User: The target is the DUF3846 domain-containing protein from Priestia aryabhattai.

Target sequence: MLKVIIVEPNEMPYVREIGDGLYCMRKIVGGYIECVNLGIGLTLVCNEEGKLNGLPPNRIVGGDVIAGTFFLTKREANTGDFVDLSELEIEMLMNDFCEFVIGR

Starting nanobody, numbered sequentially: QVQLQESGGGLVQAGGSLRLSCAGSGRSLSSFTNAWFRQAPGKEREFVSSILRGGDSAVYRDSVKGRFTIARDNAANAVYLQMNSLKPEDTAVYYCAAIRIATRELYWGQGTQVTVSS

Structure prediction before any mutation:
């Protein structure tokens, strides 16, 4: 199980434990995954083809529109493995992503 | 952009105190989560303390709780780390960071050395 933050379009982010396999990740984002490095081990996982597949706009992250549900996680620096977010990282990420999506 | 400059490091005996400062320029540090990280030789950079964007909520790694205090001074555009009851295992280069993950902004200072002798 992997502790992550789920961000759905037009919703407040929330903490959830998910299966740590690729199948579970694909189910959450609704397709093949894309990983976006956010620094300090933090990673955004979204639908690789979300815009092409017409998923709703969710958030602007670093100038890019992320379409559809995505989640925030952590990857171990040495192995690249997905690992739990710490309570510290959760507080920071919840604070950063509590704003709603781009005006529609 | 944001430029960060740490100061206040040095050599201190175990049990002593130091106050680290991080001066920001370019943009207000209150627009970021401000954090202190540290890196000892041969180890990965590790989180020490943070103060959340837009507020005064502070978080600490367990090993420094009760000994270290983070504070932000918006008028001075600076972040401080008061380090009391220092231990040899606190020896590291301390880095100031300004973090806003949603905009993919991560700024680092150049670091200040803290050495705690037994």
């Amino acid at each position: 199980m992997l502790k992550v933050i789920i961000v759905e379009p037009n919703e407040m982010p929330y903490v959830r434990e998910i299966g740590d396999g690729l199948y579970c990740m694909r189910k959450i984002v609704g397709g093949y995954i894309e990983c976006v490095n956010l620094g300090i081990g933090l990673t955004l996982v979204c639908n690789e083809e979300g815009k092409l597949n017409g998923l709703p706009p969710n958030r602007i992250v670093g100038g890019d529109v992320i379409a559809g549900t995505f989640f925030l996680t952590k990857r171990e620096a040495n192995t690249g493995d997905f690992v739990d977010l710490s309570e510290l990282e959760i507080e920071m990420l919840m604070n950063d992503f509590c704003e709603f999506v781009i005006g529609r | 952009q944001v430029q960060l400059q740490e100061s206040g490091g040095g050599l201190v005996q175990a049990g002593g105190s130091l106050r680290l400062s991080c001066a920001g320029s370019g943009r207000s540090l209150s627009s970021f989560t401000n954090a202190w990280f540290r890196q000892a030789p041969g180890k990965e950079r590790e989180f020490v303390s943070s103060i959340l964007r837009g507020g005064d909520s502070a978080v600490y790694r367990d090993s420094v709780k009760g000994r270290f205090t983070i504070a932000r001074d918006n008028a001075a555009n600076a972040v401080y780390l008061q380090m009391n009851s220092l231990k040899p295992e606190d020896t590291a280069v301390y880095y100031c960071a300004a973090i806003r993950i949603a905009t993919r902004e991560l700024y680092w200072g150049q670091g200040t050395q803290v050495t705690v002798s037994s």

All structures and binding outcomes here are predictions, with no experimental measurements behind them.

The first variant puts tyrosine in place of the binder's Arg53 in CDR2, and threonine in place of Arg104 and tyrosine in place of Leu106 in CDR3. On the target, Arg53 hydrogen-bonds to Asn95 and salt-bridges Asp96, Arg104 contacts Asn37, Leu38, Val61 and Gly62, and Leu106 meets Gly39 and Ile40. Better, worse or tie?

Expert: Predicted worse, so the start remains the baseline. Tyr53 loses the salt bridge and Thr104 keeps only target Leu38, probably outweighing Tyr106's new hydrogen bond to that residue's backbone.

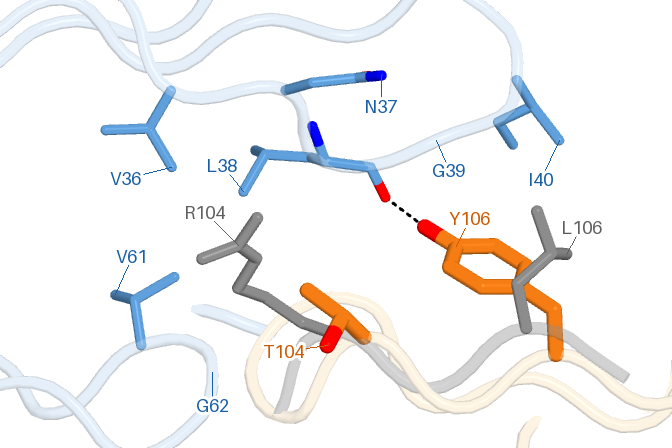
Threonine at 104 and tyrosine at 106 near target Leu38 and Ile40, with old side chains gray, new ones orange and target residues blue. Dashes in these pictures mark polar contacts in a single prediction; some don't hold up in repeat predictions, and the text doesn't count them.

User: I only have budget for improvements. Does alanine in place of CDR2's Ser50, asparagine in place of Ile101 and tryptophan in place of Ala102 qualify? Ser50 grazes target Leu88. In CDR3, Ile101 nestles against target Leu38, Leu42, Leu93 and Phe97, while Ala102 hydrogen-bonds through its backbone to Gly62 and Asp96.

Expert: It doesn't; predicted binding falls sharply, and no reliable pose emerges. Asparagine may suit that greasy patch poorly, and tryptophan may crowd it.

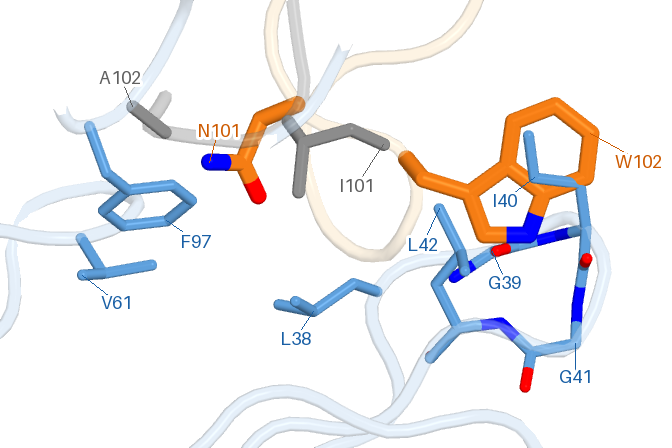
Asn101 and Trp102 overlaid on the baseline pose, near target Leu38, Leu42 and Phe97.

User: Any penalty from tryptophan in place of Ile99, histidine in place of Ile101 and proline in place of Ala102? Ile99, also in CDR3, rests against target Met92.

Expert: Yes, a large predicted penalty, with the binder's placement uncertain. Histidine is more polar than isoleucine and proline constrains the backbone, but the cause is unresolved.

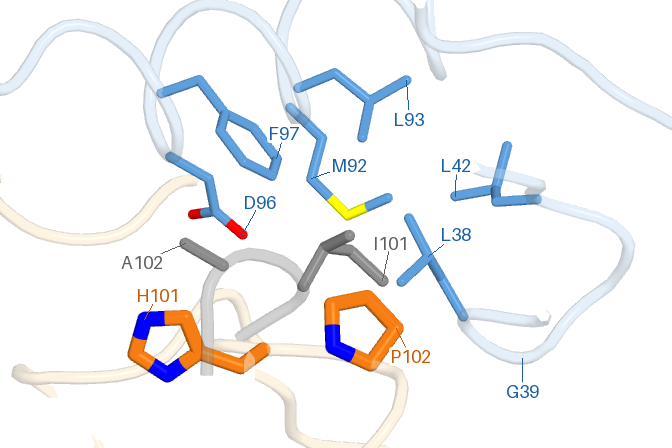
His101 and Pro102 overlaid on the baseline pose, near target Leu38, Leu93 and Phe97.

User: Beneficial, detrimental or neutral: alanine in place of Val59, arginine in place of Ile101 and phenylalanine in place of Thr103? CDR2's Val59 contacts target Leu88, and CDR3's Thr103 brushes Gly62.

Expert: Strongly detrimental in the prediction, with no dependable pose. Placing a charge among the target's leucines is a plausible cause.

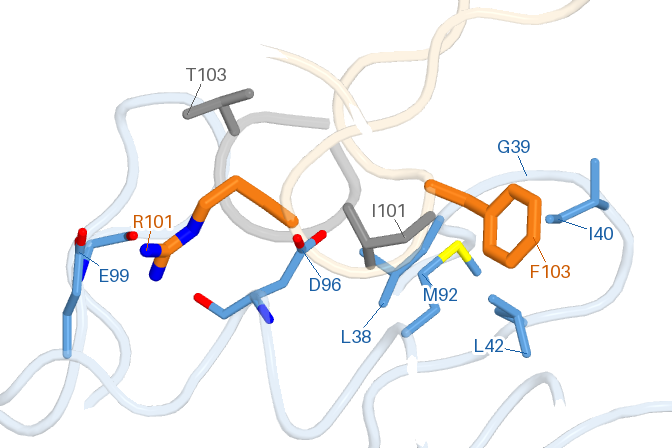
Arg101 and Phe103 overlaid on the baseline pose, near target Leu38, Leu42 and Ile60.

User: Tag histidine in place of Arg100, phenylalanine in place of Ile101 and arginine in place of Thr103: better, worse or tie? CDR3's Arg100 only skims target Asp96 and Glu99.

Expert: Predicted better, and this becomes the baseline. Phe101 gives up target Phe97 but keeps the three leucines and adds Ile40 and Met92. His100 lies against target Asp96 and Phe100, while Arg103 makes little contact. Fuller hydrophobic coverage probably helps, though the substitutions can't be separated.

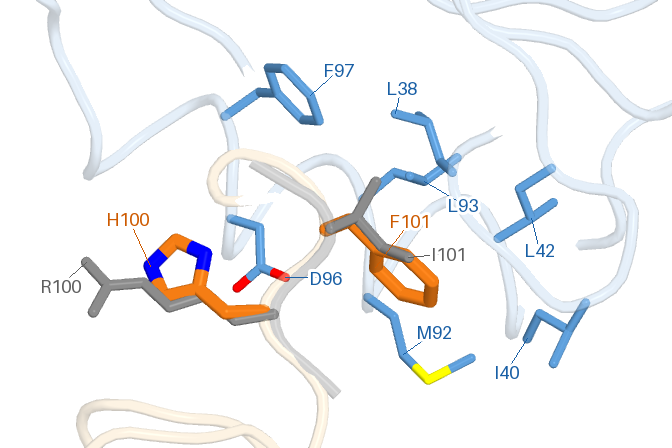
Phe101 and His100 near target Leu38, Ile40, Met92 and Asp96.

User: Does leucine in place of Ile99 with isoleucine in place of Arg104 qualify as an improvement? Ile99 now just grazes target Asp96; Arg104 hydrogen-bonds to Asn37's backbone and contacts Val36, Leu38, Val61 and Gly62.

Expert: It qualifies; predicted binding goes up, and both carry forward. Leu99 brushes target Met92. Ile104 drops Val36 and the hydrogen bond but retains Leu38, Val61 and Gly62, a nonpolar surface that may prefer an uncharged partner.

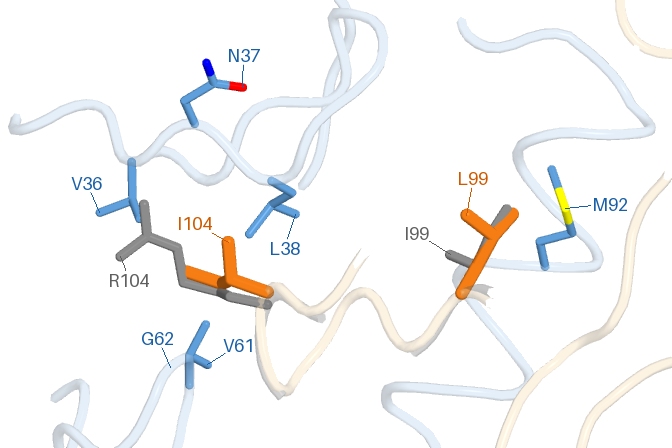
Ile104 and Leu99 near target Leu38, Val61 and Met92.

User: Any penalty from isoleucine in place of Arg53, alanine in place of Phe101 and proline in place of Ala102? Arg53 pairs with target Asp96, Phe101 covers the leucine patch, and Ala102 meets Gly62, Asp96 and Phe97.

Expert: Yes, a predicted penalty. Pro102 preserves those contacts, but Ala101 reaches only target Leu38 and Phe97, and Ile53 cannot form a salt bridge. Those losses likely explain it.

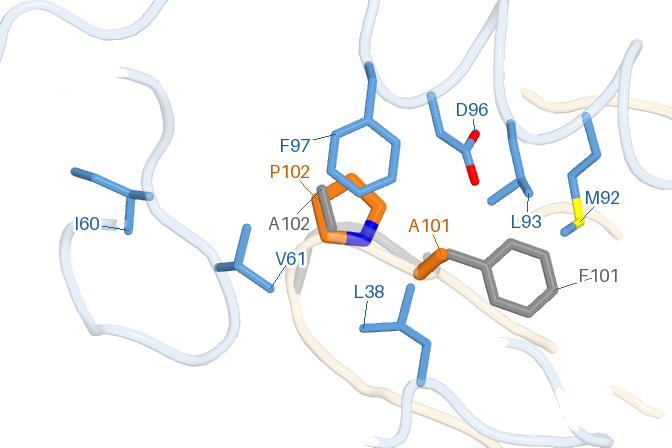
Ala101 and Pro102 near target Leu38, Asp96 and Phe97.

User: Choose a label for asparagine in place of Ile104 and phenylalanine in place of Leu106. Ile104 covers target Leu38, Val61 and Gly62; Leu106 touches Gly39.

Expert: Strongly detrimental, as modelled. Asn104 trades its packing for a hydrogen bond to target Asn37's backbone. Phe106 gains Leu38, but the binder's Phe101 loses it. Lost nonpolar contact seems the likely cost.

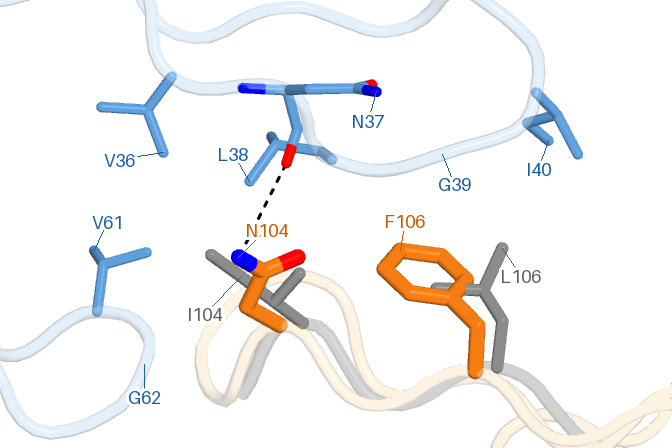
Asn104 and Phe106 near target Asn37, Leu38 and Gly39.

User: Better, worse or tie for serine in place of Gly55, threonine in place of Ser57 and lysine in place of Val59, all in CDR2? Only Val59 has a steady target contact, Leu88.

Expert: Predicted better, so all three join the baseline. Lys59 leaves Leu88 and salt-bridges Glu91 on the target's helix. That pairing is the likeliest reason, since Ser55 and Thr57 make no lasting contact.

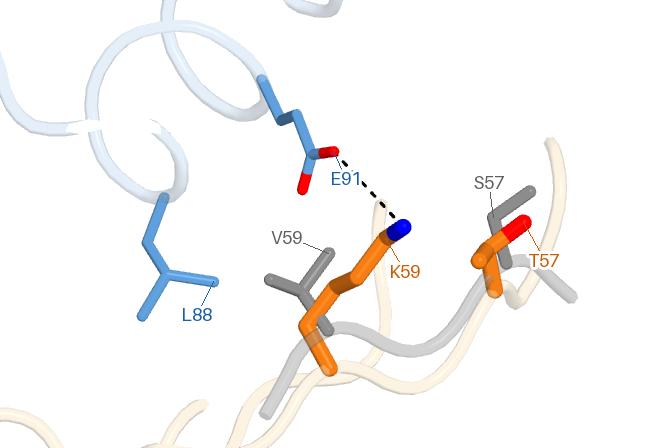
Lys59 and Thr57 with target Leu88 and Glu91.

User: Is glutamate in place of His100 with valine in place of Ala102 worth my budget? Both original residues lean on target Asp96, and Ala102 also meets Gly62 and Phe97.

Expert: No; predicted binding drops steeply, leaving no trustworthy pose. Glutamate may repel Asp96, and branched valine may fit poorly.

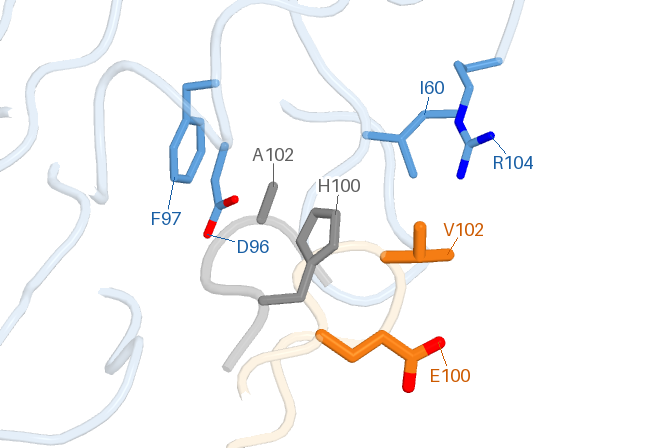
Val102 and Glu100 overlaid on the baseline pose, near target Ile60, Asp96 and Phe97.

User: Any penalty from leucine in place of Thr33 and aspartate in place of Arg103? CDR1's Thr33 contacts target Met92; Arg103 skims Gly62.

Expert: Yes, a large predicted one. Both positions keep their contacts, but the binder's Arg53 loses its salt bridge to target Glu99, and His100 loses Asp96. Added negative charge near an acidic surface might contribute.

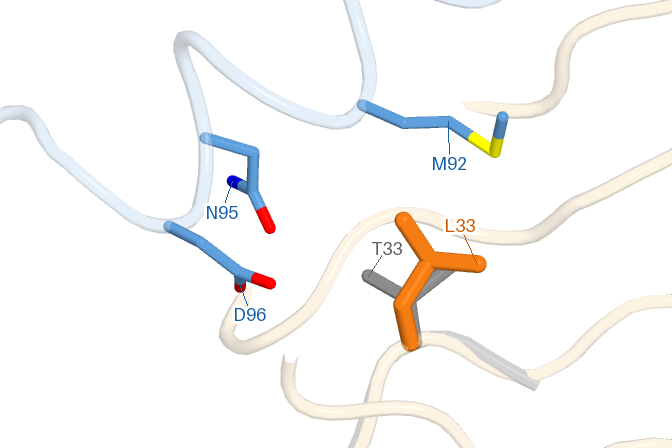
Leu33 near target Met92, Asn95 and Asp96.

User: Which label fits isoleucine in place of Leu52, tyrosine in place of Leu99 and alanine in place of His100? CDR2's Leu52 rests on target Met92, Leu99 grazes Met92 and Asp96, and His100 contacts Asp96.

Expert: Strongly detrimental in the prediction. Tyr99 meets target Met92, but Ile52 shifts to Asn95 and Ala100 hardly reaches Asp96. The binder's Thr33 loses Met92 and Arg53 its hydrogen bonds to Asn95, suggesting a poorer fit along the helix.

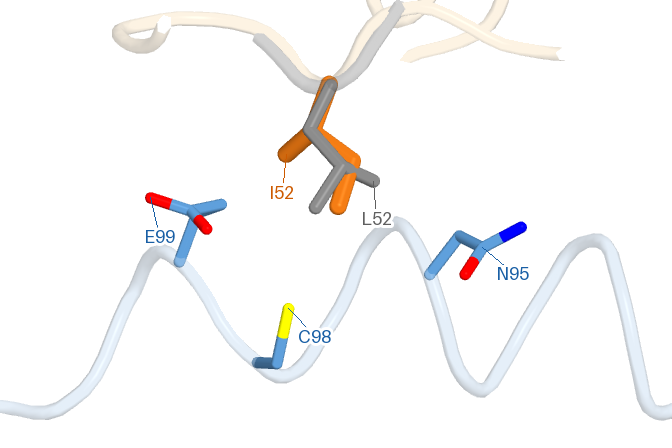
Ile52 near target Asn95, Cys98 and Glu99, with the old binder overlaid on the new pose.

User: Tag tyrosine in place of Leu52, arginine in place of His100 and leucine in place of Ala102. The originals touch target Met92, Asp96, and Gly62, Asp96 and Phe97, respectively.

Expert: Predicted far worse. Tyr52 adds target Glu91 and Asn95, Arg100 salt-bridges Asp96, and Leu102 reaches target Phe100. The binder's Arg53 loses its Asp96 bridge and an Asn95 hydrogen bond, and Thr33 loses Met92, but these contacts don't clearly explain so large a drop.

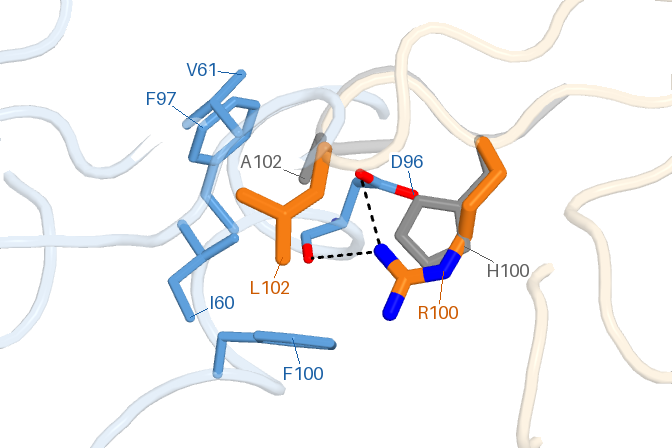
Leu102 and Arg100 near target Asp96, Phe97 and Phe100.

User: Does arginine in place of Phe101 with asparagine in place of Ile104 qualify? Both originals contact target Leu38 and nearby nonpolar residues.

Expert: It doesn't; computed binding goes far down. Arg101 hydrogen-bonds to target Leu38's backbone but loses packing there and at Ile40, while Asn104 keeps only Leu38. Both probably bring too much polarity to a hydrophobic surface.

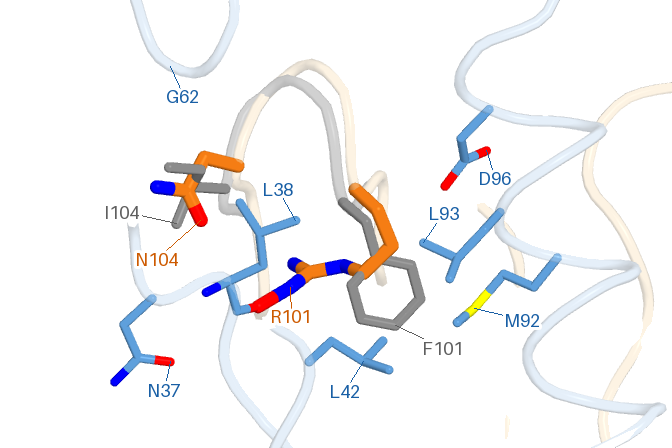
Arg101 and Asn104 near target Leu38, Leu42 and Leu93.

User: Any penalty from phenylalanine in place of Leu99, serine in place of Ile104 and phenylalanine in place of Leu106? Leu99 brushes target Met92, Ile104 covers Leu38, Val61 and Gly62, and Leu106 meets Gly39.

Expert: Yes, a predicted penalty. Phe99 settles against target Met92 and Phe106 adds Ile40, but Ser104 scarcely reaches its patch. The rings apparently cannot compensate.

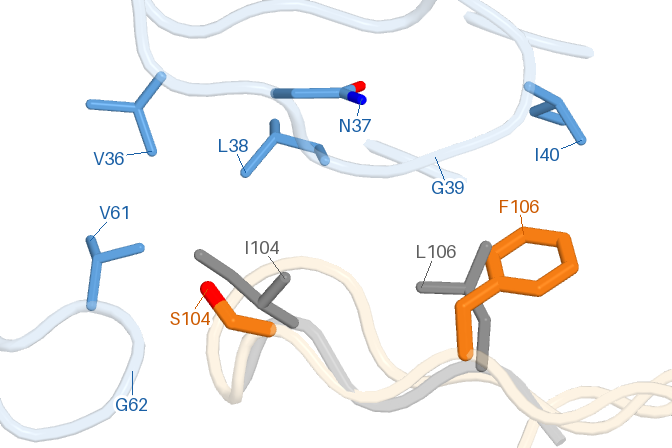
Ser104 and Phe106 near target Leu38, Ile40 and Val61.

User: Choose a label for aspartate in place of Leu99, proline in place of Arg103 and tyrosine in place of Ile104. Leu99 grazes target Met92 and Asp96, Arg103 skims Gly62, and Ile104 covers the Val61 patch.

Expert: Strongly detrimental as predicted, with no convincing pose. Repulsion from target Asp96, a distorted loop or tyrosine's bulk could each contribute.

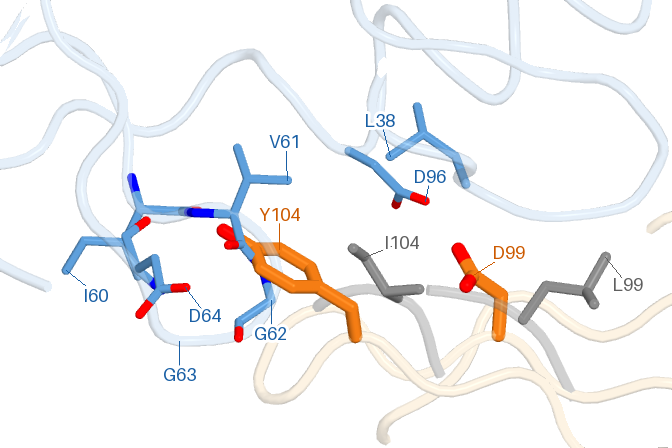
Tyr104 and Asp99 overlaid on the baseline pose, near target Val61, Gly62 and Asp96.

User: Which design is best overall, and what does this target want?

Expert: The baseline carrying Ser55, Thr57, Lys59, Leu99, His100, Phe101, Arg103 and Ile104 has far better predicted binding than the start, with a confidently modelled interface.

Its sequence: QVQLQESGGGLVQAGGSLRLSCAGSGRSLSSFTNAWFRQAPGKEREFVSSILRGSDTAKYRDSVKGRFTIARDNAANAVYLQMNSLKPEDTAVYYCAALHFARIELYWGQGTQVTVSS

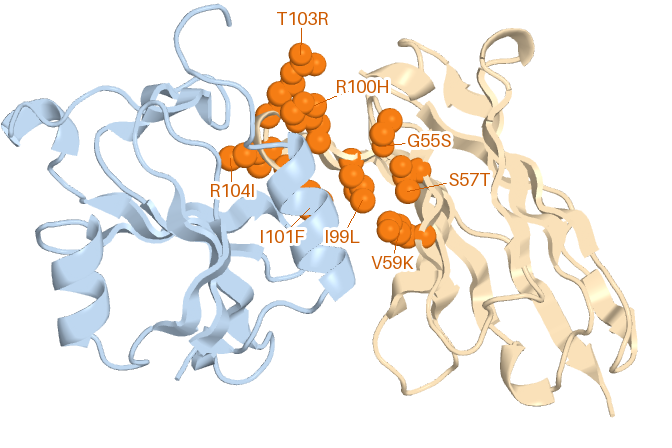
The final complex, with the target pale blue, the binder pale orange and changed side chains as orange spheres.

The predictions favor a hydrophobic CDR3: phenylalanine at 101 against target Leu38, Ile40, Leu42, Met92 and Leu93, isoleucine at 104 over Leu38 and Val61, and small alanine at 102, its backbone bonded to Gly62. The target's acidic side suits the binder's Arg53 near Asp96 and Glu99, Lys59 at Glu91, and His100 against Asp96. The binder's Thr33 and Leu52 cover target Met92, while framework Phe37, Phe47 and Trp108 cover Ile40 and Leu88.

They disfavor polar or tiny side chains at 101 and 104, larger ones at 102, replacing Arg53, and acidic residues at 99, 100 or 103. Every variant combines substitutions, so each preference remains an inference.